The target is a phospholipid/glycerol acyltransferase domain-containing protein from Ignavibacteria.

Target sequence: MIIEARHNKAAQYVFKAYSNRLLRKNFSNFFLANLPSELPKEKSVILAPNHFSWWDGFFIYKLNYDLFLRKIFIMMLQEELERYWFFKYVGAYSIEPKNPVNISKALKYTQKLFKGASNAIVFYPQGEIESFDKRPLKLNKGLQLFIRNIDDNCMVLPVAFKIQHYNKKNPSIIFRAGRSIKAPNILEDFRLFEKEFFDNIDALNESAFNQSFVMDLFESR

Starting binder: MPVADIEEILDTLEPYVEQLRAAAATGDPEAVRAAFRRYKAASDDLEEFIDDDVADQVVDFLFENE

Predicted structure:
């Protein structure tokens, strides 16, 4: 059995308000280094962020609430989702990585999410949190497993976040979108995804150094 | 306040969401920034409405239906 997402509008806005207050208390800015290219409105997309901090879920949810504006889904360990039951109402569903039957059910559930219009499905290619600066990062080919047997026009968007200290008390969040990739191309050659994922992190680091930003999601007026 | 009333108030954001989606479709960064500012102003006003008491009511409602 898996725990399925049960999106509730009020729950989602409570989490949005909570997470906005938490982020604004701890970060000076939420900079966008670029805007993502237009994604197909009629098809679900995979958002593939880097994974380096406790904050990463808050970053991708904030970005969705303010920019992608999609019904968002994210996998959680079943033990954690049982404990933190509220998260199913904001798009979490469960997986047990050590249970092959449960993995199969989670994959089938995920495949159904691609048949719905306009969903955003979060997949962390690293599989686990690693230090932002760790090199080399090893990406999990599990992404190919999730995109197998889905719509040929599904897009995967590499997403990168960074926590950057400037001369302010609190650090800044910086986001960069990579070039989106059609799912069939990733199935044929995972190295295409790896290149876009790593190139995006490198470009994010350049934008952070040059302070080259197009928006700030914390902008007040 | 009932959860249904909260959801009705949140529906007032739909025009701003649609304007932001439309701006994103143009590919014009200035259009996106302008639409985002309008959306953010409306959304921030509603977030102030979602205080700890309202949040607790929503959580309690969902918990009772577990």
């Amino acid at each position: 059995m898996i725990i399925e997402a049960r999106h509730n509008k009020a729950a989602q806005y409570v989490f949005k308000a909570y997470s906005n207050r938490l982020l604004r208390k701890n970060f000076s800015n939420f900079f966008l280094a670029n805007l993502p290219s237009e994604l197909p409105k009629e098809k679900s997309v995979i958002l593939a962020p880097n994974h380096f901090s406790w904050w990463d879920g808050f970053f991708i949810y904030k970005l969705n609430y303010d920019l992608f504006l999609r019904k968002i889904f994210i996998m959680m360990l079943q033990e954690e989702l049982e404990r933190y039951w509220f998260f199913k109402y904001v798009g979490a569903y469960s997986i047990e990585p050590k249970n092959p039957v449960n993995i199969s059910k989670a994959l089938k559930y995920t495949q159904k999410l691609f048949k719905g219009a306009s969903n955003a499905i979060v997949f962390y290619p690293q599989g686990e949190i690693e230090s932002f600066d760790k090199r080399p990062l090893k990406l999990n080919k599990g992404l190919q497993l999730f995109i197998r047997n889905i719509d040929d026009n599904c897009m995967v968007l590499p997403v990168a976040f960074k926590i950057q200290h400037y001369n302010k008390k609190n650090p800044s969040i910086i986001f960069r979108a990579g070039r989106s990739i059609k799912a069939p191309n990733i199935l044929e050659d995972f190295r295409l995804f790896e290149k876009e994922f790593f190139d995006n992190i490198d470009a994010l680091n350049e934008s952070a150094f040059n302070q080259s930003f197009v928006m700030d999601l914390f902008e007040s007026r | 306040m009932p959860v249904a009333d909260i959801e009705e108030i949140l529906d007032t954001l739909e025009p701003y969401v649609e304007q932001l989606r439309a701006a994103a479709a143009t590919g014009d960064p200035e259009a996106v920034r302008a639409a985002f500012r309008r959306y953010k102003a409306a959304s921030d006003d509603l977030e102030e409405f979602i205080d700890d008491d309202v949040a607790d009511q929503v959580v309690d409602f969902l918990f009772e239906n577990e």

The binder is a 66-residue, three-helix miniprotein. Helix 1 lies against the target's Lys9, Tyr13 and Leu69. Helix 2 runs from the target's Leu35 past Asp66 and Met215 to Lys16, while helix 3 covers its Val14, Trp85 and Phe86. All structures and changes in binding here are computed, not measured. Each trial edits the template, meaning the best design so far.

Trial 1. Does Gln19Glu + Phe36Tyr + Phe63Glu strengthen, weaken or preserve predicted binding? Gln19 has no lasting target contact, Phe36 rests on the target's Asp66, Met215 and Leu217, and Phe63 on its Trp85.

Result: Strengthens it, by this estimate, and the variant becomes the template. Tyr36 keeps the packing and adds hydrogen bonds to the target's Asp66 and Leu217 backbone. Glu63 still meets Trp85, and Glu19 stays clear of the target. The new hydroxyl is a plausible contributor, though no edit is tested alone.

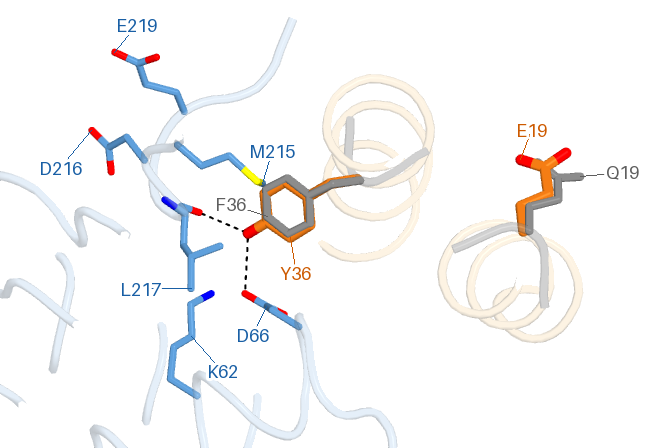
Phe36Tyr and Gln19Glu, with old side chains gray, new ones orange and target residues, including Asp66, Met215 and Leu217, blue. Here and below, any dashes link polar atoms that lie close in one sampled model; the description keeps to bonds found in a majority of the models.

Trial 2. Is Glu7Asn + Asp44Val + Leu62Ile predicted to bind more weakly than the template, or more strongly? Glu7 touches the target's Lys9 and Ala10, Asp44 grazes its Arg24, and Leu62 nestles among its Asn8, Ala11, Trp85, Phe86 and Tyr89.

Result: Much more weakly, the prediction says. No reliable binding arrangement emerges. Isoleucine branches nearer the backbone and may fit leucine's pocket poorly, but the other edits could also be responsible.

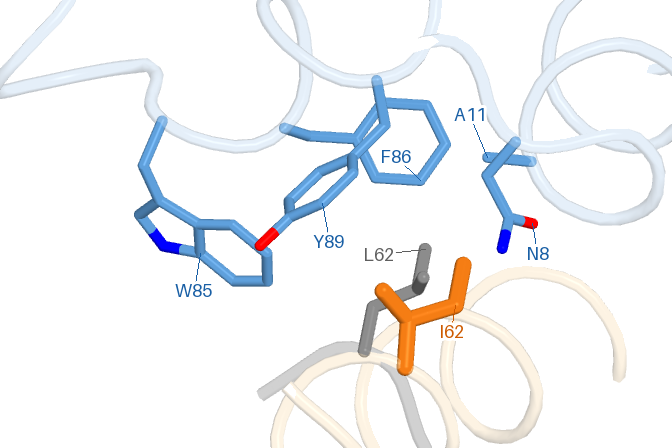
Leu62Ile among target Asn8, Ala11, Trp85, Phe86 and Tyr89.

Trial 3. True or false: Asp11Glu + Val58Ala + Glu63Arg strengthens computed binding? Asp11 forms a salt bridge with the target's Lys9, Val58 sits on its Ala10 and Val14, and Glu63 on its Trp85.

Result: False; predicted binding is far weaker. Glu11 loses the salt bridge, Ala58 hardly reaches Val14, and Arg63 stays on Trp85. The binder's Ala55 also leaves Val14. Thinner nonpolar packing and the lost charge pair may both matter.

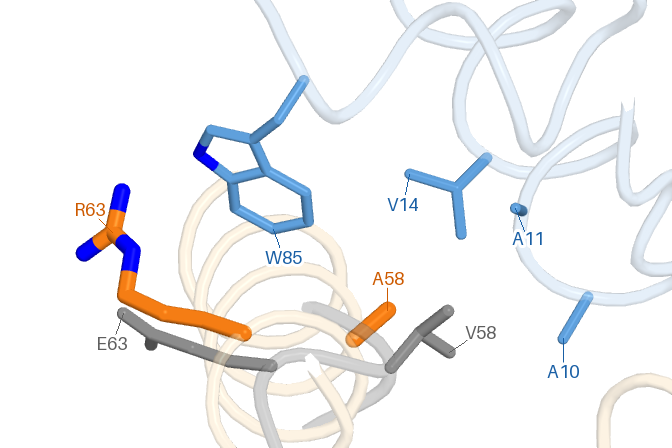
Val58Ala and Glu63Arg near target Ala10, Val14 and Trp85.

Trial 4. After Ile50Leu + Val58Trp + Val59Tyr, is the binder expected to hold on more or less avidly? Loop residue Ile50 lies on the target's Tyr13, Val14 and Ala17, with a backbone hydrogen bond to its Arg21. Val58 covers the target's Ala10 and Val14, and Val59 its Trp85 and Phe86.

Result: Far less avidly, as modelled, and the binder's placement becomes uncertain. Large rings may crowd spaces that suit valine, although this trial cannot separate the edits.

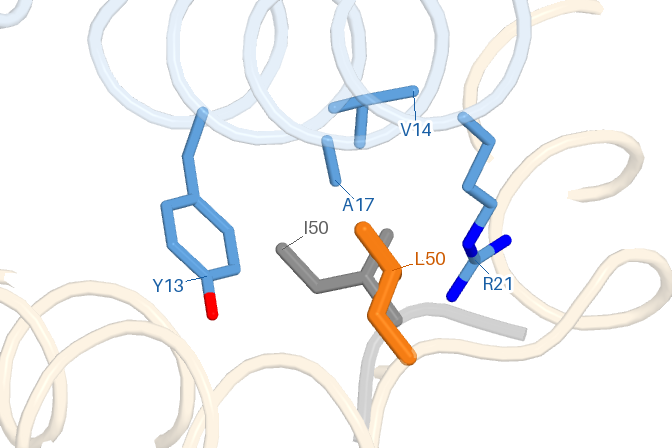
Ile50Leu beside target Tyr13, Val14, Ala17 and Arg21.

Trial 5. Would Tyr39Asn be expected to bind less well than the template? Tyr39, in helix 2, leans on the target's Asp66 and hydrogen-bonds to its Tyr65 backbone.

Result: Yes, much weaker binding is predicted. Asn39 holds no lasting contact, and the binder's Ser43 loses its hydrogen bond to the target's Lys16. Asparagine is probably too short to replace the ring and its distant hydroxyl.

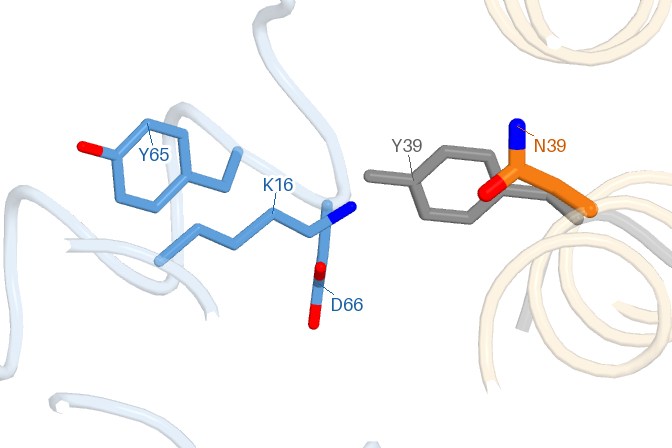
Tyr39Asn near target Lys16, Tyr65 and Asp66.

Trial 6. Does Lys40Met help or hurt? Lys40, in helix 2, lies along the target's Phe218 and Glu219, close to the like charge of its Arg24.

Result: Hurts badly, by prediction. Met40 touches only the target's Ser220. Lysine's packing, and perhaps its attraction to the acidic Glu219, seems to outweigh any repulsion from Arg24.

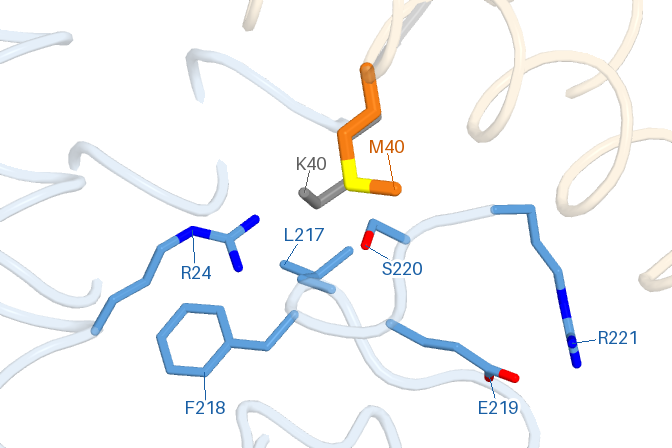
Lys40Met near target Arg24, Phe218, Glu219 and Ser220.

Trial 7. What is predicted for Glu66Ile: stronger, weaker or unchanged binding? Glu66, the binder's last residue, touches the target's Trp85 and Tyr89, hydrogen-bonds to that tyrosine and forms a salt bridge with its Lys88.

Result: Weaker, by this estimate. Ile66 retains only Trp85. A nonpolar side chain can form neither polar link, which likely explains the loss.

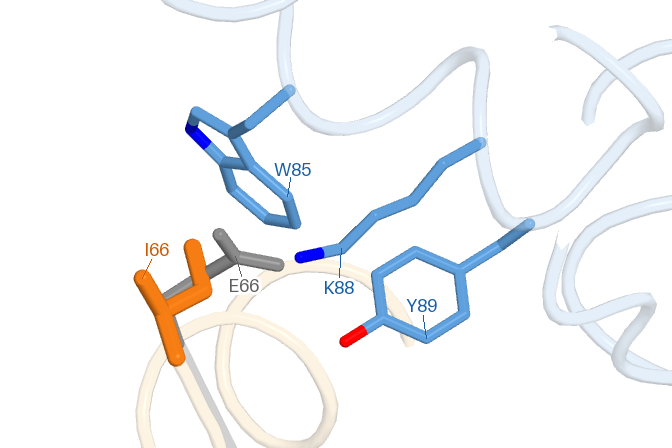
Glu66Ile beside target Trp85, Lys88 and Tyr89.

Trial 8. Is Ser43Asp predicted to bind more weakly than the template, or more strongly? Ser43, in helix 2, hydrogen-bonds to the target's Lys16.

Result: More strongly, the prediction says, so the edit joins the template. Asp43 makes a salt bridge with Lys16 and a hydrogen bond to the target's Tyr13, while the binder's Tyr39 now also bonds to Lys16. A negative charge appears to suit this lysine better than a neutral hydroxyl does.

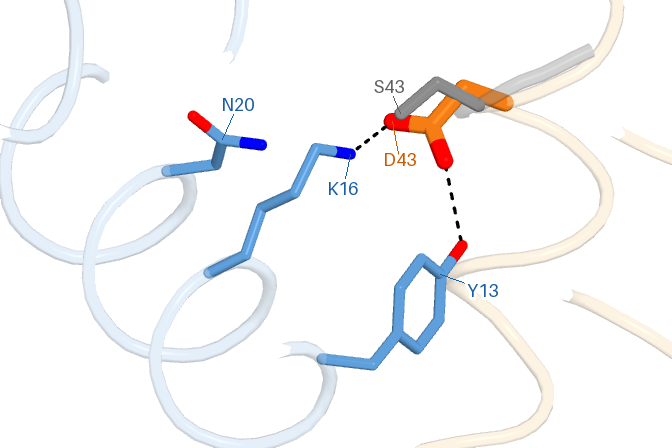
Ser43Asp near target Tyr13, Lys16 and Asn20.

Trial 9. True or false: Asp51Lys strengthens predicted binding? Asp51, in the loop before helix 3, only brushes the target's Arg21.

Result: False; computed binding gets weaker. Lys51 finds no regular partner. So faint a contact explains little, but a positive charge may be unwelcome near the arginine.

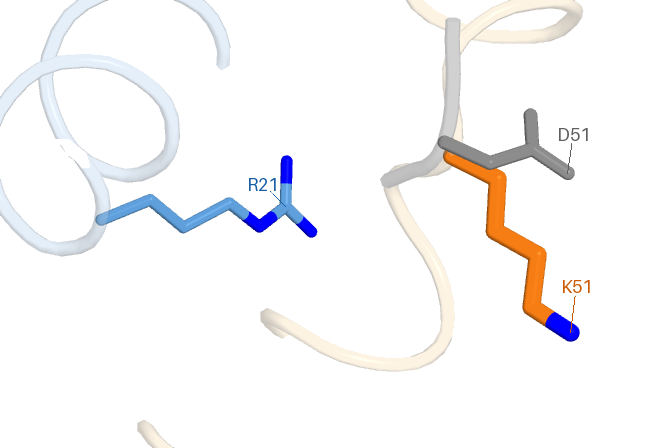
Asp51Lys near target Arg21.

Trial 10. After Arg33Tyr + Glu47Pro + Ala55Tyr, is predicted binding more or less avid? Arg33 touches the target's Met215 and hydrogen-bonds to its Val214 backbone, and Ala55 skims its Val14. Glu47 rests on the target's Tyr13 and Ala17, pairs with its Lys16 and Arg24, and hydrogen-bonds to its Asn20, with backbone-mediated bonds to Tyr13 and Arg21.

Result: Far less avid, as modelled, with no dependable docked structure. Proline removes a well-connected carboxylate and could distort helix 2, though either tyrosine may share the blame.

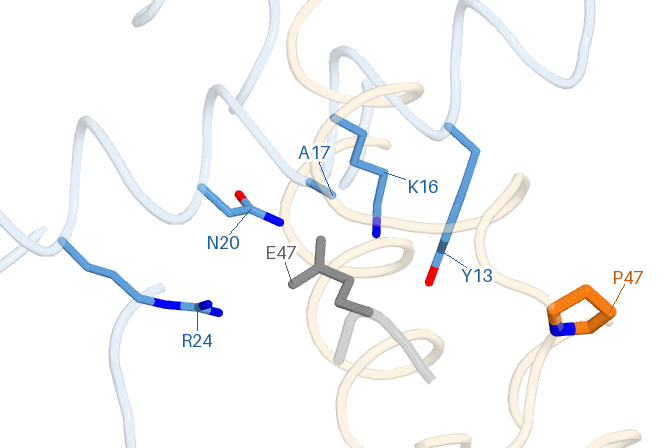
Glu47Pro overlaid on the template's pose, near target Tyr13, Lys16, Asn20 and Arg24.

Trial 11. Would Arg37Met + Asp43Pro + Val59Thr be expected to bind less well than the template? Arg37 grazes the target's Glu219, Asp43 bonds to its Tyr13 and Lys16, and Val59 sits on its Trp85 and Phe86.

Result: Yes, far weaker binding is predicted, and the complex cannot be modelled with confidence. Proline gives up the salt bridge and may kink helix 2, while threonine brings a hydroxyl to an aromatic patch. Their separate costs are unknown.

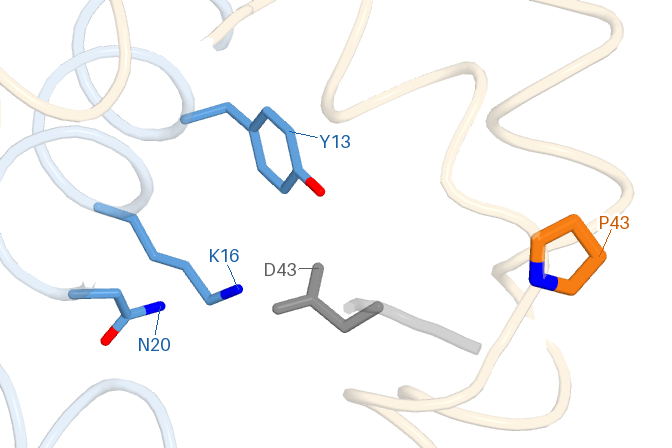
Asp43Pro overlaid on the template's pose, near target Tyr13, Lys16 and Asn20.

Trial 12. Does Glu48Ala help or hurt? Glu48, late in helix 2, makes only glancing contact with the target's Arg21.

Result: Neither; predicted binding is about the same, and the template stays. Ala48 is just as marginal, suggesting that this glutamate contributes little.

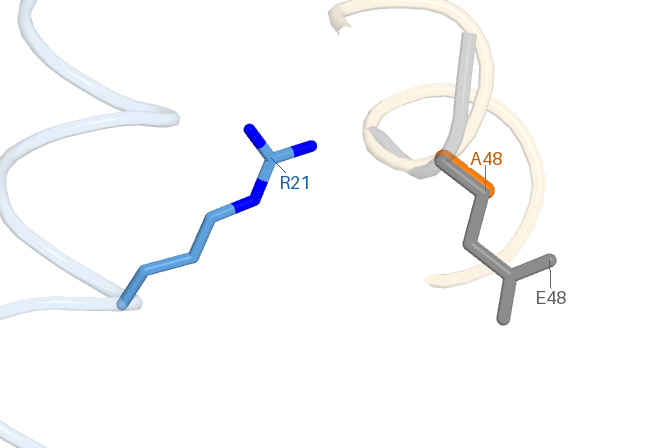
Glu48Ala near target Arg21.

Trial 13. Does Glu7Leu strengthen, weaken or preserve computed binding? In the current template, Glu7 of helix 1 has no persistent target contact.

Result: Strengthens it, by this estimate, and the edit is carried forward. Leu7 settles against the target's Lys9, probably using the hydrocarbon stretch of the lysine as a nonpolar surface.

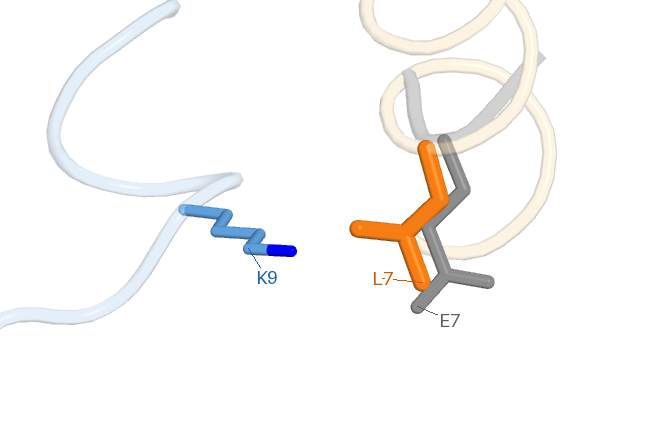
Glu7Leu beside target Lys9.

Trial 14. Is Pro29His predicted to bind more weakly than the template, or more strongly? Pro29, at the start of helix 2, touches the target's Leu35.

Result: Probably neither; the predictions are roughly equal, so proline stays. His29 keeps the Leu35 contact, although the binder's Val32 loses the target's Met215. This edge seems to accept either ring.

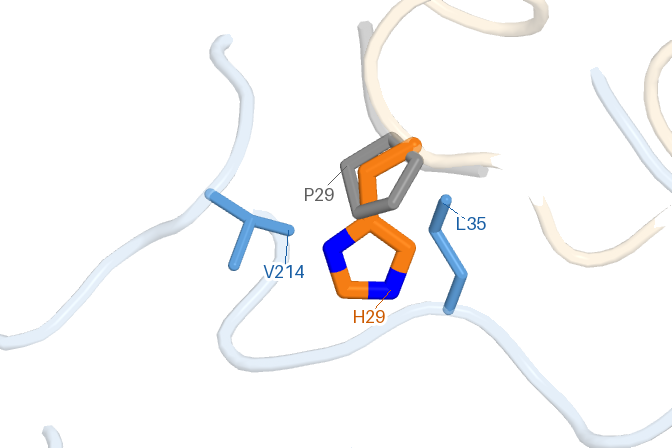
Pro29His near target Leu35 and Val214.

Trial 15. True or false: Ile50Leu alone strengthens modelled binding? Ile50 still covers the target's Tyr13, Val14 and Ala17, with its backbone hydrogen bond to Arg21.

Result: False; predicted binding is far weaker. Leu50 keeps Tyr13 and Val14 but loses Ala17 and Arg21. The two side chains are isomers, so shape probably decides the fit. This edit could have been enough to cause the drop in trial 4.

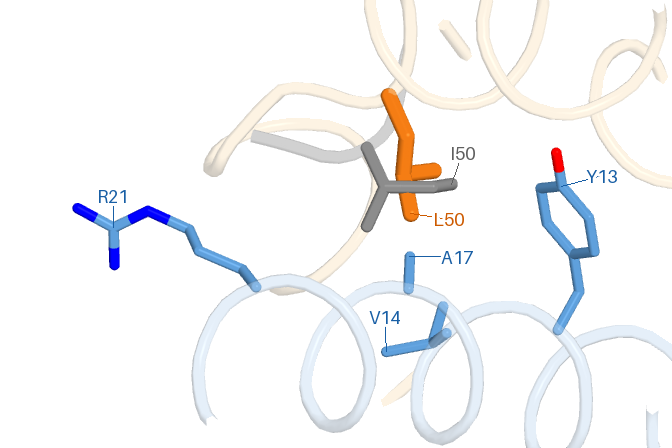
Ile50Leu against target Tyr13, Val14, Ala17 and Arg21.

The best design overall comes from trial 13 and carries Glu7Leu + Gln19Glu + Phe36Tyr + Ser43Asp + Phe63Glu. It is predicted to bind far better than the starting design, with a confidently modelled interface.

Final binder: MPVADILEILDTLEPYVEELRAAAATGDPEAVRAAYRRYKAADDDLEEFIDDDVADQVVDFLEENE

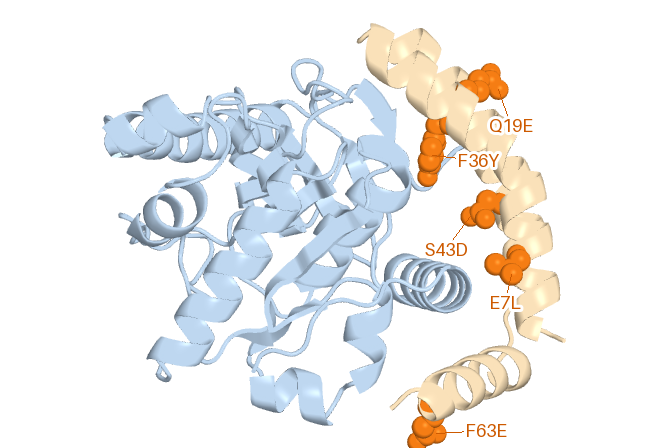
The final complex, with the target pale blue, the binder pale orange and side chains that differ from the start as orange spheres.

The predictions favor a binder that pairs closely fitting nonpolar side chains with well-placed charges. Single edits support Leu7 against the target's Lys9, Ile50 on its Tyr13, Val14 and Ala17, and a long, polar-tipped Tyr39 near its Lys16. They also favor Lys40 along the target's Phe218 and Glu219, and acids facing its lysines: Asp43 for Lys16 and Glu66 for Lys88.

Contacts and combined edits suggest, less firmly, keeping the binder's Tyr36 for its ring and hydroxyl, Glu47 for its polar network, and Val58, Val59 and Leu62 as a compact nonpolar face. Binder positions 29 and 48 tolerate the substitutions tried. The predictions discourage leucine at 50, lysine at 51, asparagine at 39 and nonpolar replacements at 40 or 66. Prolines within helix 2 and bulky rings on helix 3 also look risky, though they are tried only alongside other edits.